Side-chain replacements in a minibinder against an Acidiphilium HRDC domain-containing protein

An exposed aspartate, set on a helix just ahead of a run of nonpolar residues, marked the binding site on the target, an HRDC domain-containing protein from an unclassified Acidiphilium. The binder was a helical miniprotein of 76 residues.

Target sequence, possibly one domain of the protein: MAFRRDQATRTATAAVAKKAERIELGKSDAQLFAMLKAERAYLAKSQNLPAYVIFTDETLAAIAKARPHSLSDLGSIPGMGTTKIERYGMNVIDVVMAFEQPDDIGDSVE

Starting binder: QDRIIRLIIRIIQYIIDLLEQGGDEDDEEERFIIRAIIRLAARIFRRYARRASPAELRKLRELVRRLMRFLRRFAQ

Modelled complex:
């Protein structure tokens, strides 16, 4: 696990490369990330707060990869403390569930 | 279920408001996001139209049409 020391060889472009690595998402994850960014903007606007106070991009990317389906799933995501879960948890879950809507109503079958 | 449709309408409306304010949406990533949301909205419309109220369906249809018009402006 010494690979974290290679940042020294990337110093000048490291910030750009590191950001690209953090933001690099598969096509499907990028779509969910986009929906999460839109909902964050809505929440920020409705509360007159900067967007990063709601969630950072890194937190939204982690959500997009993890696809949490319940409030308890949110606890394992970096940047999701108890207060954020209480304030915004259902908004996040709603976005994920909207993104993962099945092609039919199969999840309502007994 | 109704909550999901209302959420999608809210997200699309927010994005349209940004685009109509003349934001810097020349970013290729922003165009990718808008296309993804339009595809999702169309999928939700096809799958859940019978669950939505007529007003929600009209609003969603209108919003998708406006987003499609915006994307055509960038198809240069």

All structures and outcomes here were computed predictions, and none was tested by experiment. Each trial altered the best binder so far, called the reference, and was compared with it. In the starting design, binder helix 1 lay against target residues including Y42 and that aspartate, D94, while helix 2 ran past target Q31, M35 and Q101.

1. The first trial made R43->L in helix 2, where the arginine had only grazed target F99 and D103. What the replacement did to predicted binding was weaken it. The variant could not be placed reliably on the target. Even a loosely held positive charge may have been useful beside the target's acidic tail.

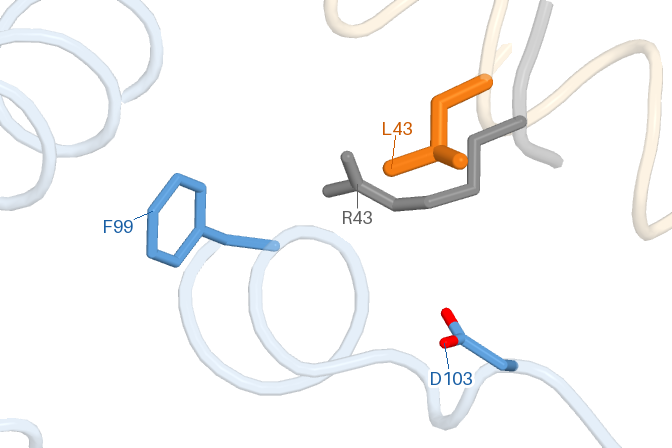
R43->L near target F99 and D103, overlaid on the earlier pose, with the old side chain gray, the new one orange and target residues blue. In every panel, a dashed line is a polar contact in that particular model; some don't hold up in repeat predictions, and the text doesn't count them.

2. I4->N put a polar amide in place of a helix 1 isoleucine that rested against target Q101. Relative to the reference, it seemed to disfavor complex formation in the model. No dependable arrangement emerged, so a need for nonpolar surface here was only an inference.

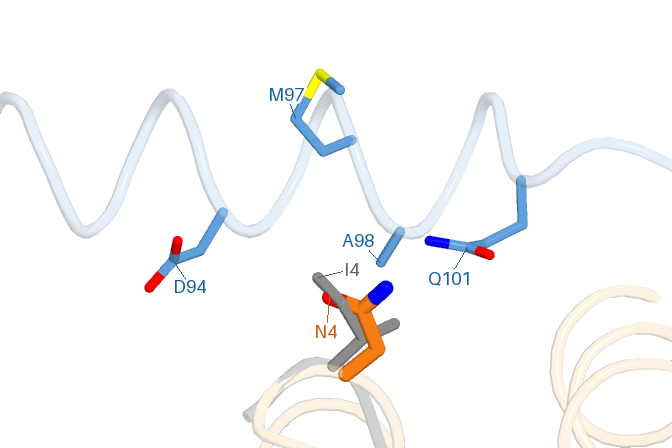
I4->N overlaid on the earlier pose, with target D94, M97, A98 and Q101.

3. R39->H changed a helix 2 arginine that lightly brushed target Q31. Basically, it pushed predicted binding neither way, and the reference stayed. The histidine variant's placement was uncertain, but the arginine's marginal contact suggested there had been little to lose.

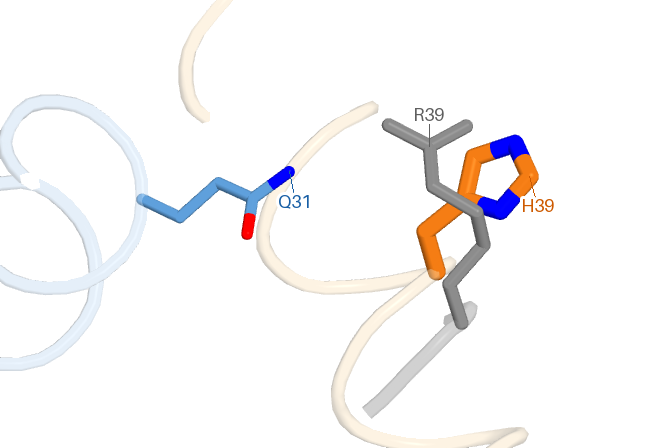
R39->H overlaid on the earlier pose, beside target Q31.

4. L40->Y replaced a helix 2 leucine that lay against target M35. The variant's predicted affinity was lower than the reference's. Its contacts could not be trusted, though a plausible reading was that tyrosine was too bulky or too polar for this nonpolar patch.

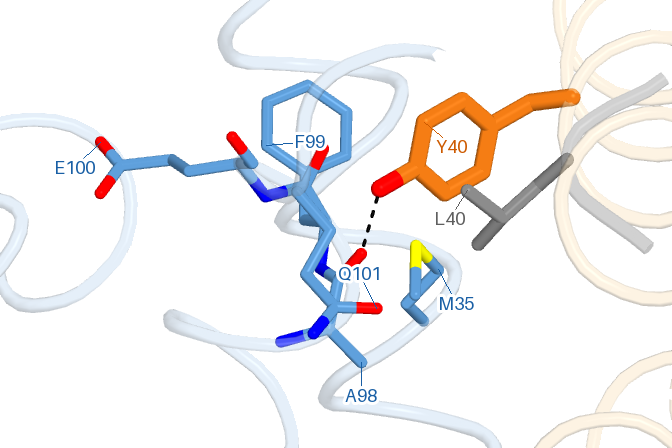
L40->Y among target M35, A98, F99, E100 and Q101.

5. R3->G removed a helix 1 side chain that leaned on target D94 and formed a salt bridge with it. The effect on modelled binding was to weaken it, and no clear binding geometry was found. Glycine cannot pair with a carboxylate and also tends to loosen helices, so either effect could have contributed.

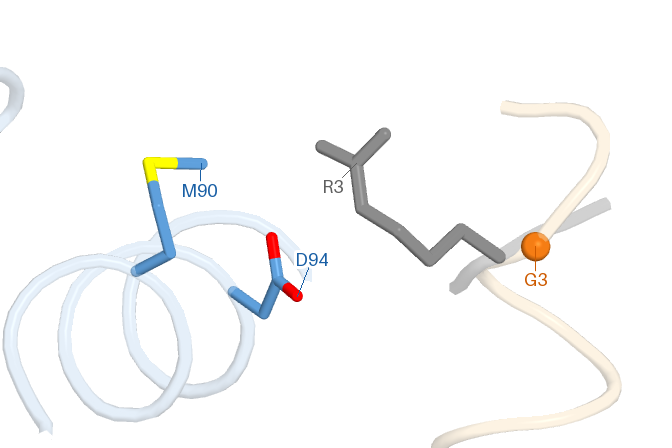
R3->G overlaid on the earlier pose, with target M90 and D94.

6. R39->Q gave a neutral amide to the position that skimmed target Q31. Relative to the reference, predicted complex formation seemed unaffected, and the replacement was not kept. The binder shifted, and the glutamine found no lasting partner. As with histidine, the arginine's charge appeared dispensable here.

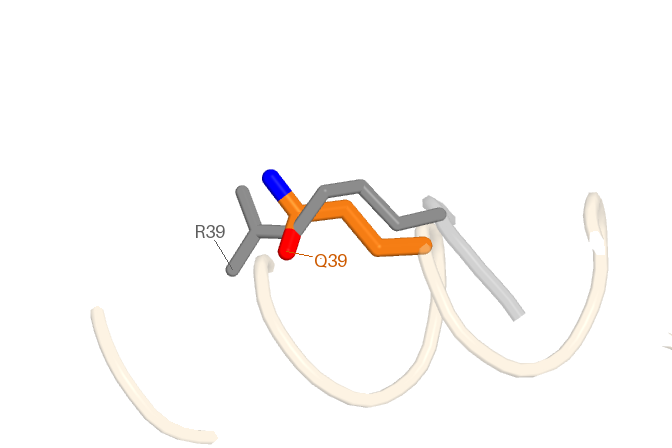
R39->Q with the old binder overlaid on the new pose and no target residue near enough to draw.

7. F32->M + R47->F + R51->I changed three positions together. In helix 2, F32 had rested on target K27 and R47 had grazed target P102 and D104, while loop residue R51 had no regular partner. Basically, the set pushed predicted binding downward. The complex was too uncertain to inspect. Losing positive charge near the acidic tail may have mattered, but no single replacement could be blamed.

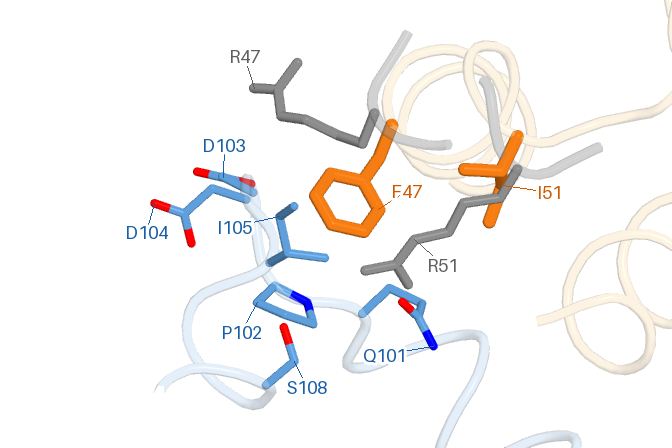
R47->F + R51->I overlaid on the earlier pose, with target Q101 through I105 and S108.

8. A36->S added a hydroxyl to a helix 2 alanine that sat against target Q31. Computed affinity was similar to that of the reference, which remained in place. The binder moved, yet serine still met Q31, suggesting that the hydroxyl was tolerated without adding anything useful.

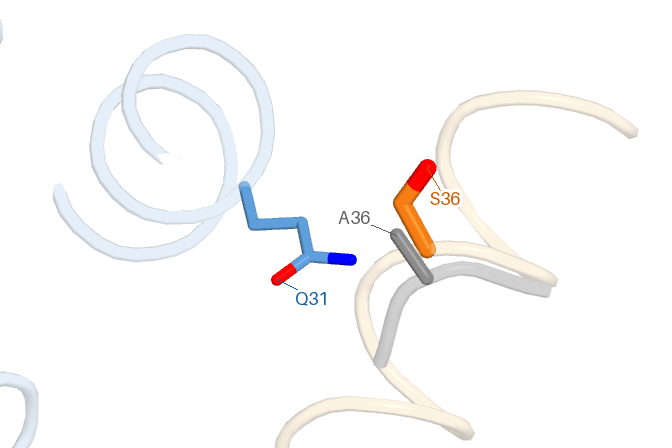
A36->S beside target Q31, with the old binder overlaid on the new pose.

9. I37->W enlarged a helix 2 residue that had made no consistent contact with the target. What this did to predicted binding was weaken it. The model settled on no reliable complex. The large indole might have crowded the interface or the binder's own core, but the contacts gave no answer.

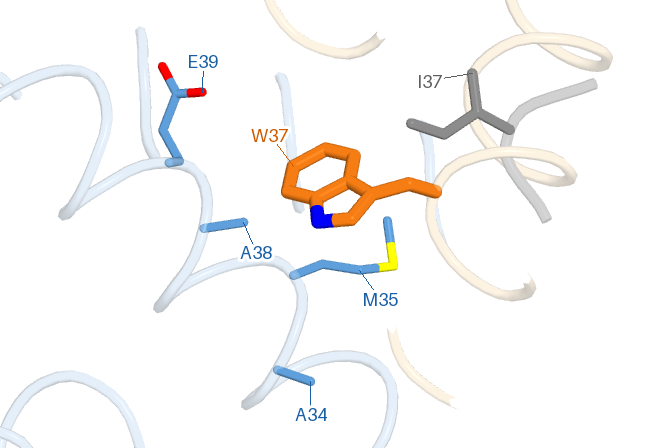
I37->W near target A34, M35, A38 and E39.

10. L18->E placed a negative charge on helix 1, where the leucine had had no stable target partner. Relative to the reference, it seemed to favor complex formation in the model, and it was carried forward. The glutamate also lacked a partner, but the binder shifted. Binder E29 now touched target A17, and binder R43 hydrogen-bonded to the backbone of target F99 and Q101. The benefit was therefore probably indirect, a reminder to inspect the whole interface after a replacement.

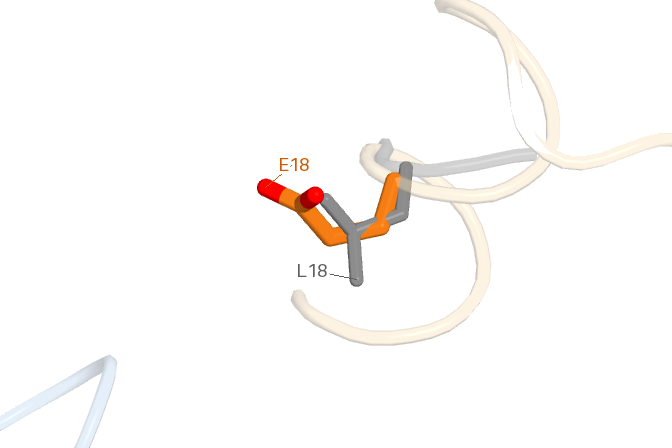
L18->E with the old binder overlaid on the new pose and no target residue within drawing range.

11. I8->A + D24->G + F32->E came next. Helix 1 residue I8 had lain against target A98, loop residue D24 had brushed target T11, and F32 had covered target K27 and Q31. Basically, predicted binding went nowhere, and the set was dropped. In a shifted pose, A8 and G24 had no lasting contacts, while E32 still met target K27. Binder E29 left target A17, and binder R43 left target D103. These contacts were perhaps minor, or their loss was offset.

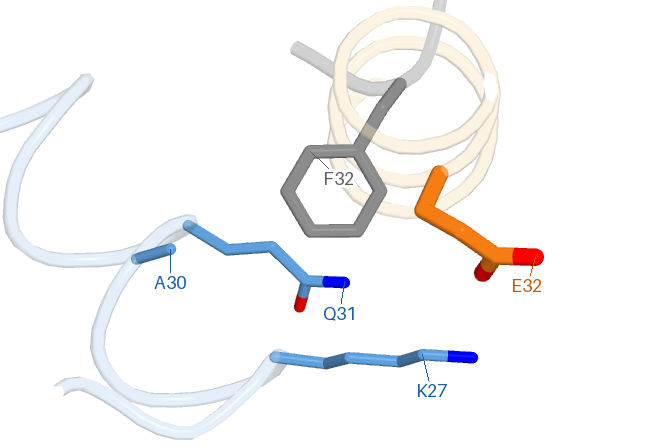
F32->E with target K27, A30 and Q31.

12. R3->I + R43->Y + R47->M replaced three arginines. R3 had paired with target D94, R43 had bonded to the backbone of target F99 and Q101 while touching D103, and R47 had hydrogen-bonded to target Q101 and rested on I105. Predicted affinity was far lower than the reference's, and the variant had no credible placement. Losing so many polar links was the likely cause, although their shares could not be separated.

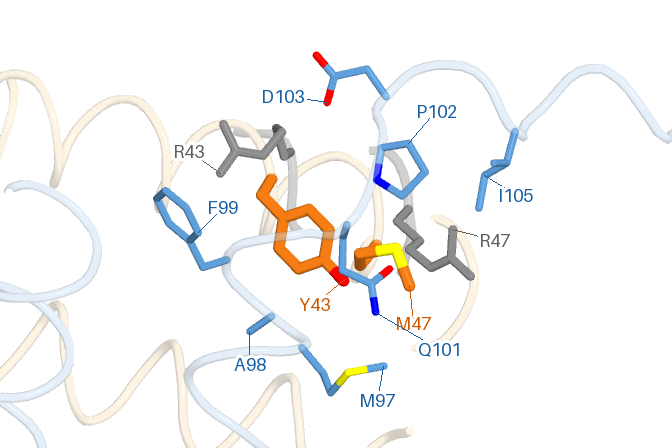
R43->Y + R47->M overlaid on the earlier pose, with target residues including F99, Q101, D103 and I105.

13. Y14->F + A36->V + F74->A altered helices 1, 2 and 3, respectively. Y14 had sat on target A38 and A41, A36 had met target Q31, and F74 had no persistent target contact. What the set did to predicted binding was strengthen it, and all three replacements entered the reference. The binder shifted, with F14 against target A41, Y42 and K45, V36 still on target Q31, and A74 unengaged. Binder E18 gained a salt bridge to target K45, and binder E28 and F32 reached target T13 and A34, respectively. Binder I8, I11 and E29 lost their respective contacts with target A98, A38 and A17. A better seat for the ring and the new charge pair may have helped, but no replacement earned individual credit.

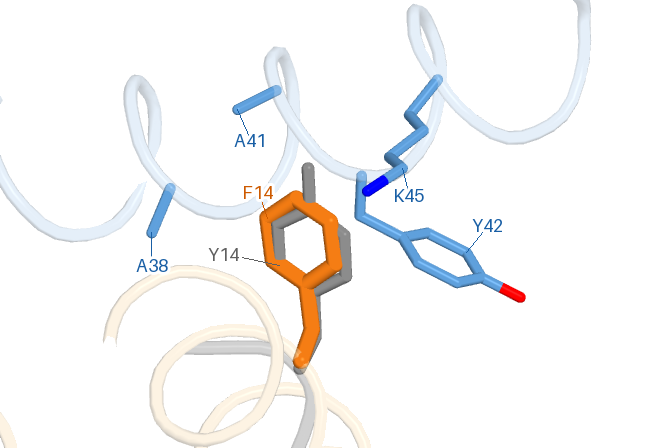
Y14->F with target A38, A41, Y42 and K45, the old binder overlaid on the new pose.

14. F32->Y added a hydroxyl to the ring that lay across target A30, Q31 and A34. Relative to the reference, it seemed to leave modelled complex formation unaffected and was not adopted. Tyrosine touched target V16 and A34, apparently trading one set of contacts for another of similar worth.

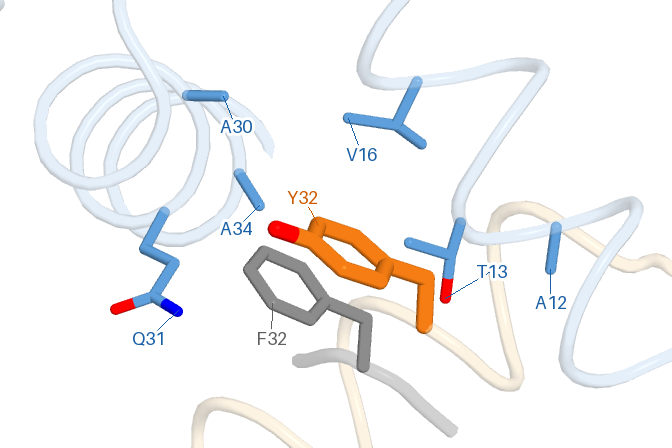
F32->Y among target A12, T13, V16, A30, Q31 and A34.

15. R43->Q changed only the arginine that bonded to the backbone of target F99 and Q101 and leaned on D103. Basically, it pushed predicted binding steeply downward. Glutamine kept no hold on the target, and the binder shifted. Binder R47 gained a hydrogen bond to the backbone of target P102, while binder E28 lost target T13. Together with the leucine and tyrosine variants, this suggested that the position needed arginine's reach, charge and multiple hydrogen-bond donors.

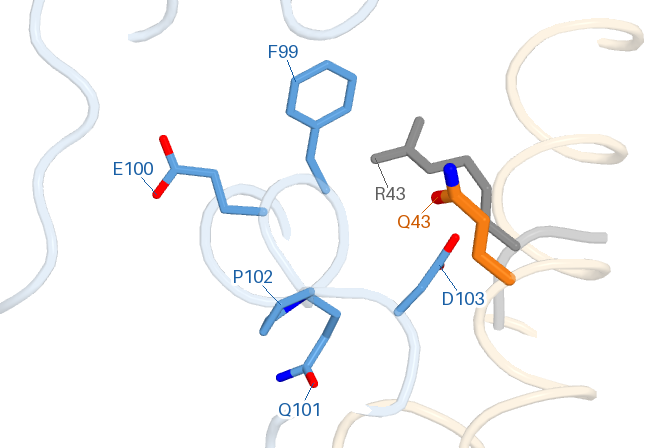
R43->Q beside target F99 through D103.

16. R3->Q + L7->V + F14->L reworked helix 1. R3 had formed the salt bridge with target D94, L7 had rested on target D94 and V95, and F14 on target A41, Y42 and K45. The variant's computed affinity was far below the reference's. The binder took a different pose, in which Q3 and L14 had no regular partners and V7 just reached target Y42. The three smaller side chains together probably failed to anchor the helix.

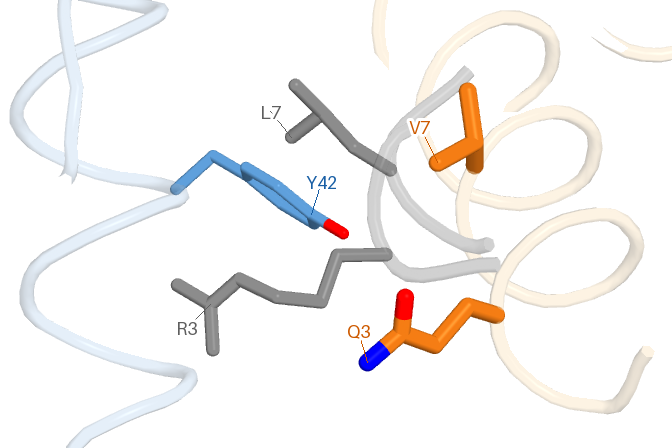
R3->Q + L7->V with target Y42, the old binder overlaid on the new pose.

17. L40->V shortened the helix 2 side chain that by then touched target M35, A98 and F99. What it did to predicted binding was strengthen it greatly, and the variant became the reference. Valine kept M35 and F99 but not A98, and binder F32 lost target A30. The contacts alone did not explain the gain. Given the earlier loss with tyrosine, a compact nonpolar residue may have let the helix sit with less crowding.

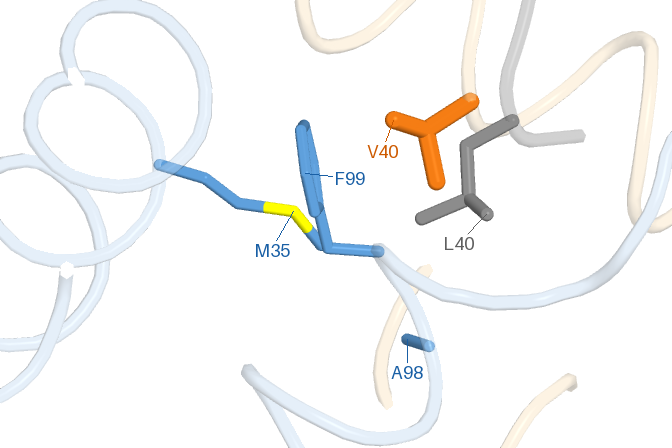
L40->V with target M35, A98 and F99.

The best design overall came from trial 17 and carried Y14->F + L18->E + A36->V + L40->V + F74->A. It was predicted to bind far better than the starting design, with a confidently modelled interface.

Final binder: QDRIIRLIIRIIQFIIDELEQGGDEDDEEERFIIRVIIRVAARIFRRYARRASPAELRKLRELVRRLMRFLRRAAQ

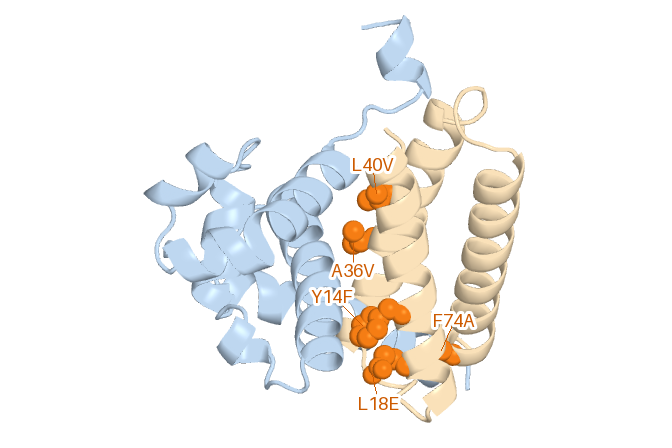
The final complex, with the target pale blue, the binder pale orange and side chains that differ from the start as orange spheres.

Against this target, the predictions favored a nonpolar center bordered by complementary charges. On binder helix 1, that meant arginine at 3 for target D94 and aliphatic residues at 4 and 7 for the target stretch from D94 to Q101. Phenylalanine at 14 lay against target A41, Y42 and K45, and glutamate at 18 paired with that lysine, although positions 7 and 14 were only varied alongside others. On helix 2, the clearest preferences were a compact valine at 40 against target M35 and F99, and arginine at 43 for the backbone of target F99 and Q101. Binder R47 added a hydrogen bond to target Q101. Binder R10, E29 and R46 formed salt bridges with target E39, K37 and D103, respectively, but were never varied.

Binder positions 32, 36 and 39 tolerated some variety. The predictions disfavored bulky aromatics at 37 and 40, asparagine at 4, shrinking several helix 1 contact residues together, and giving up the arginines that faced target D94 and the acidic tail.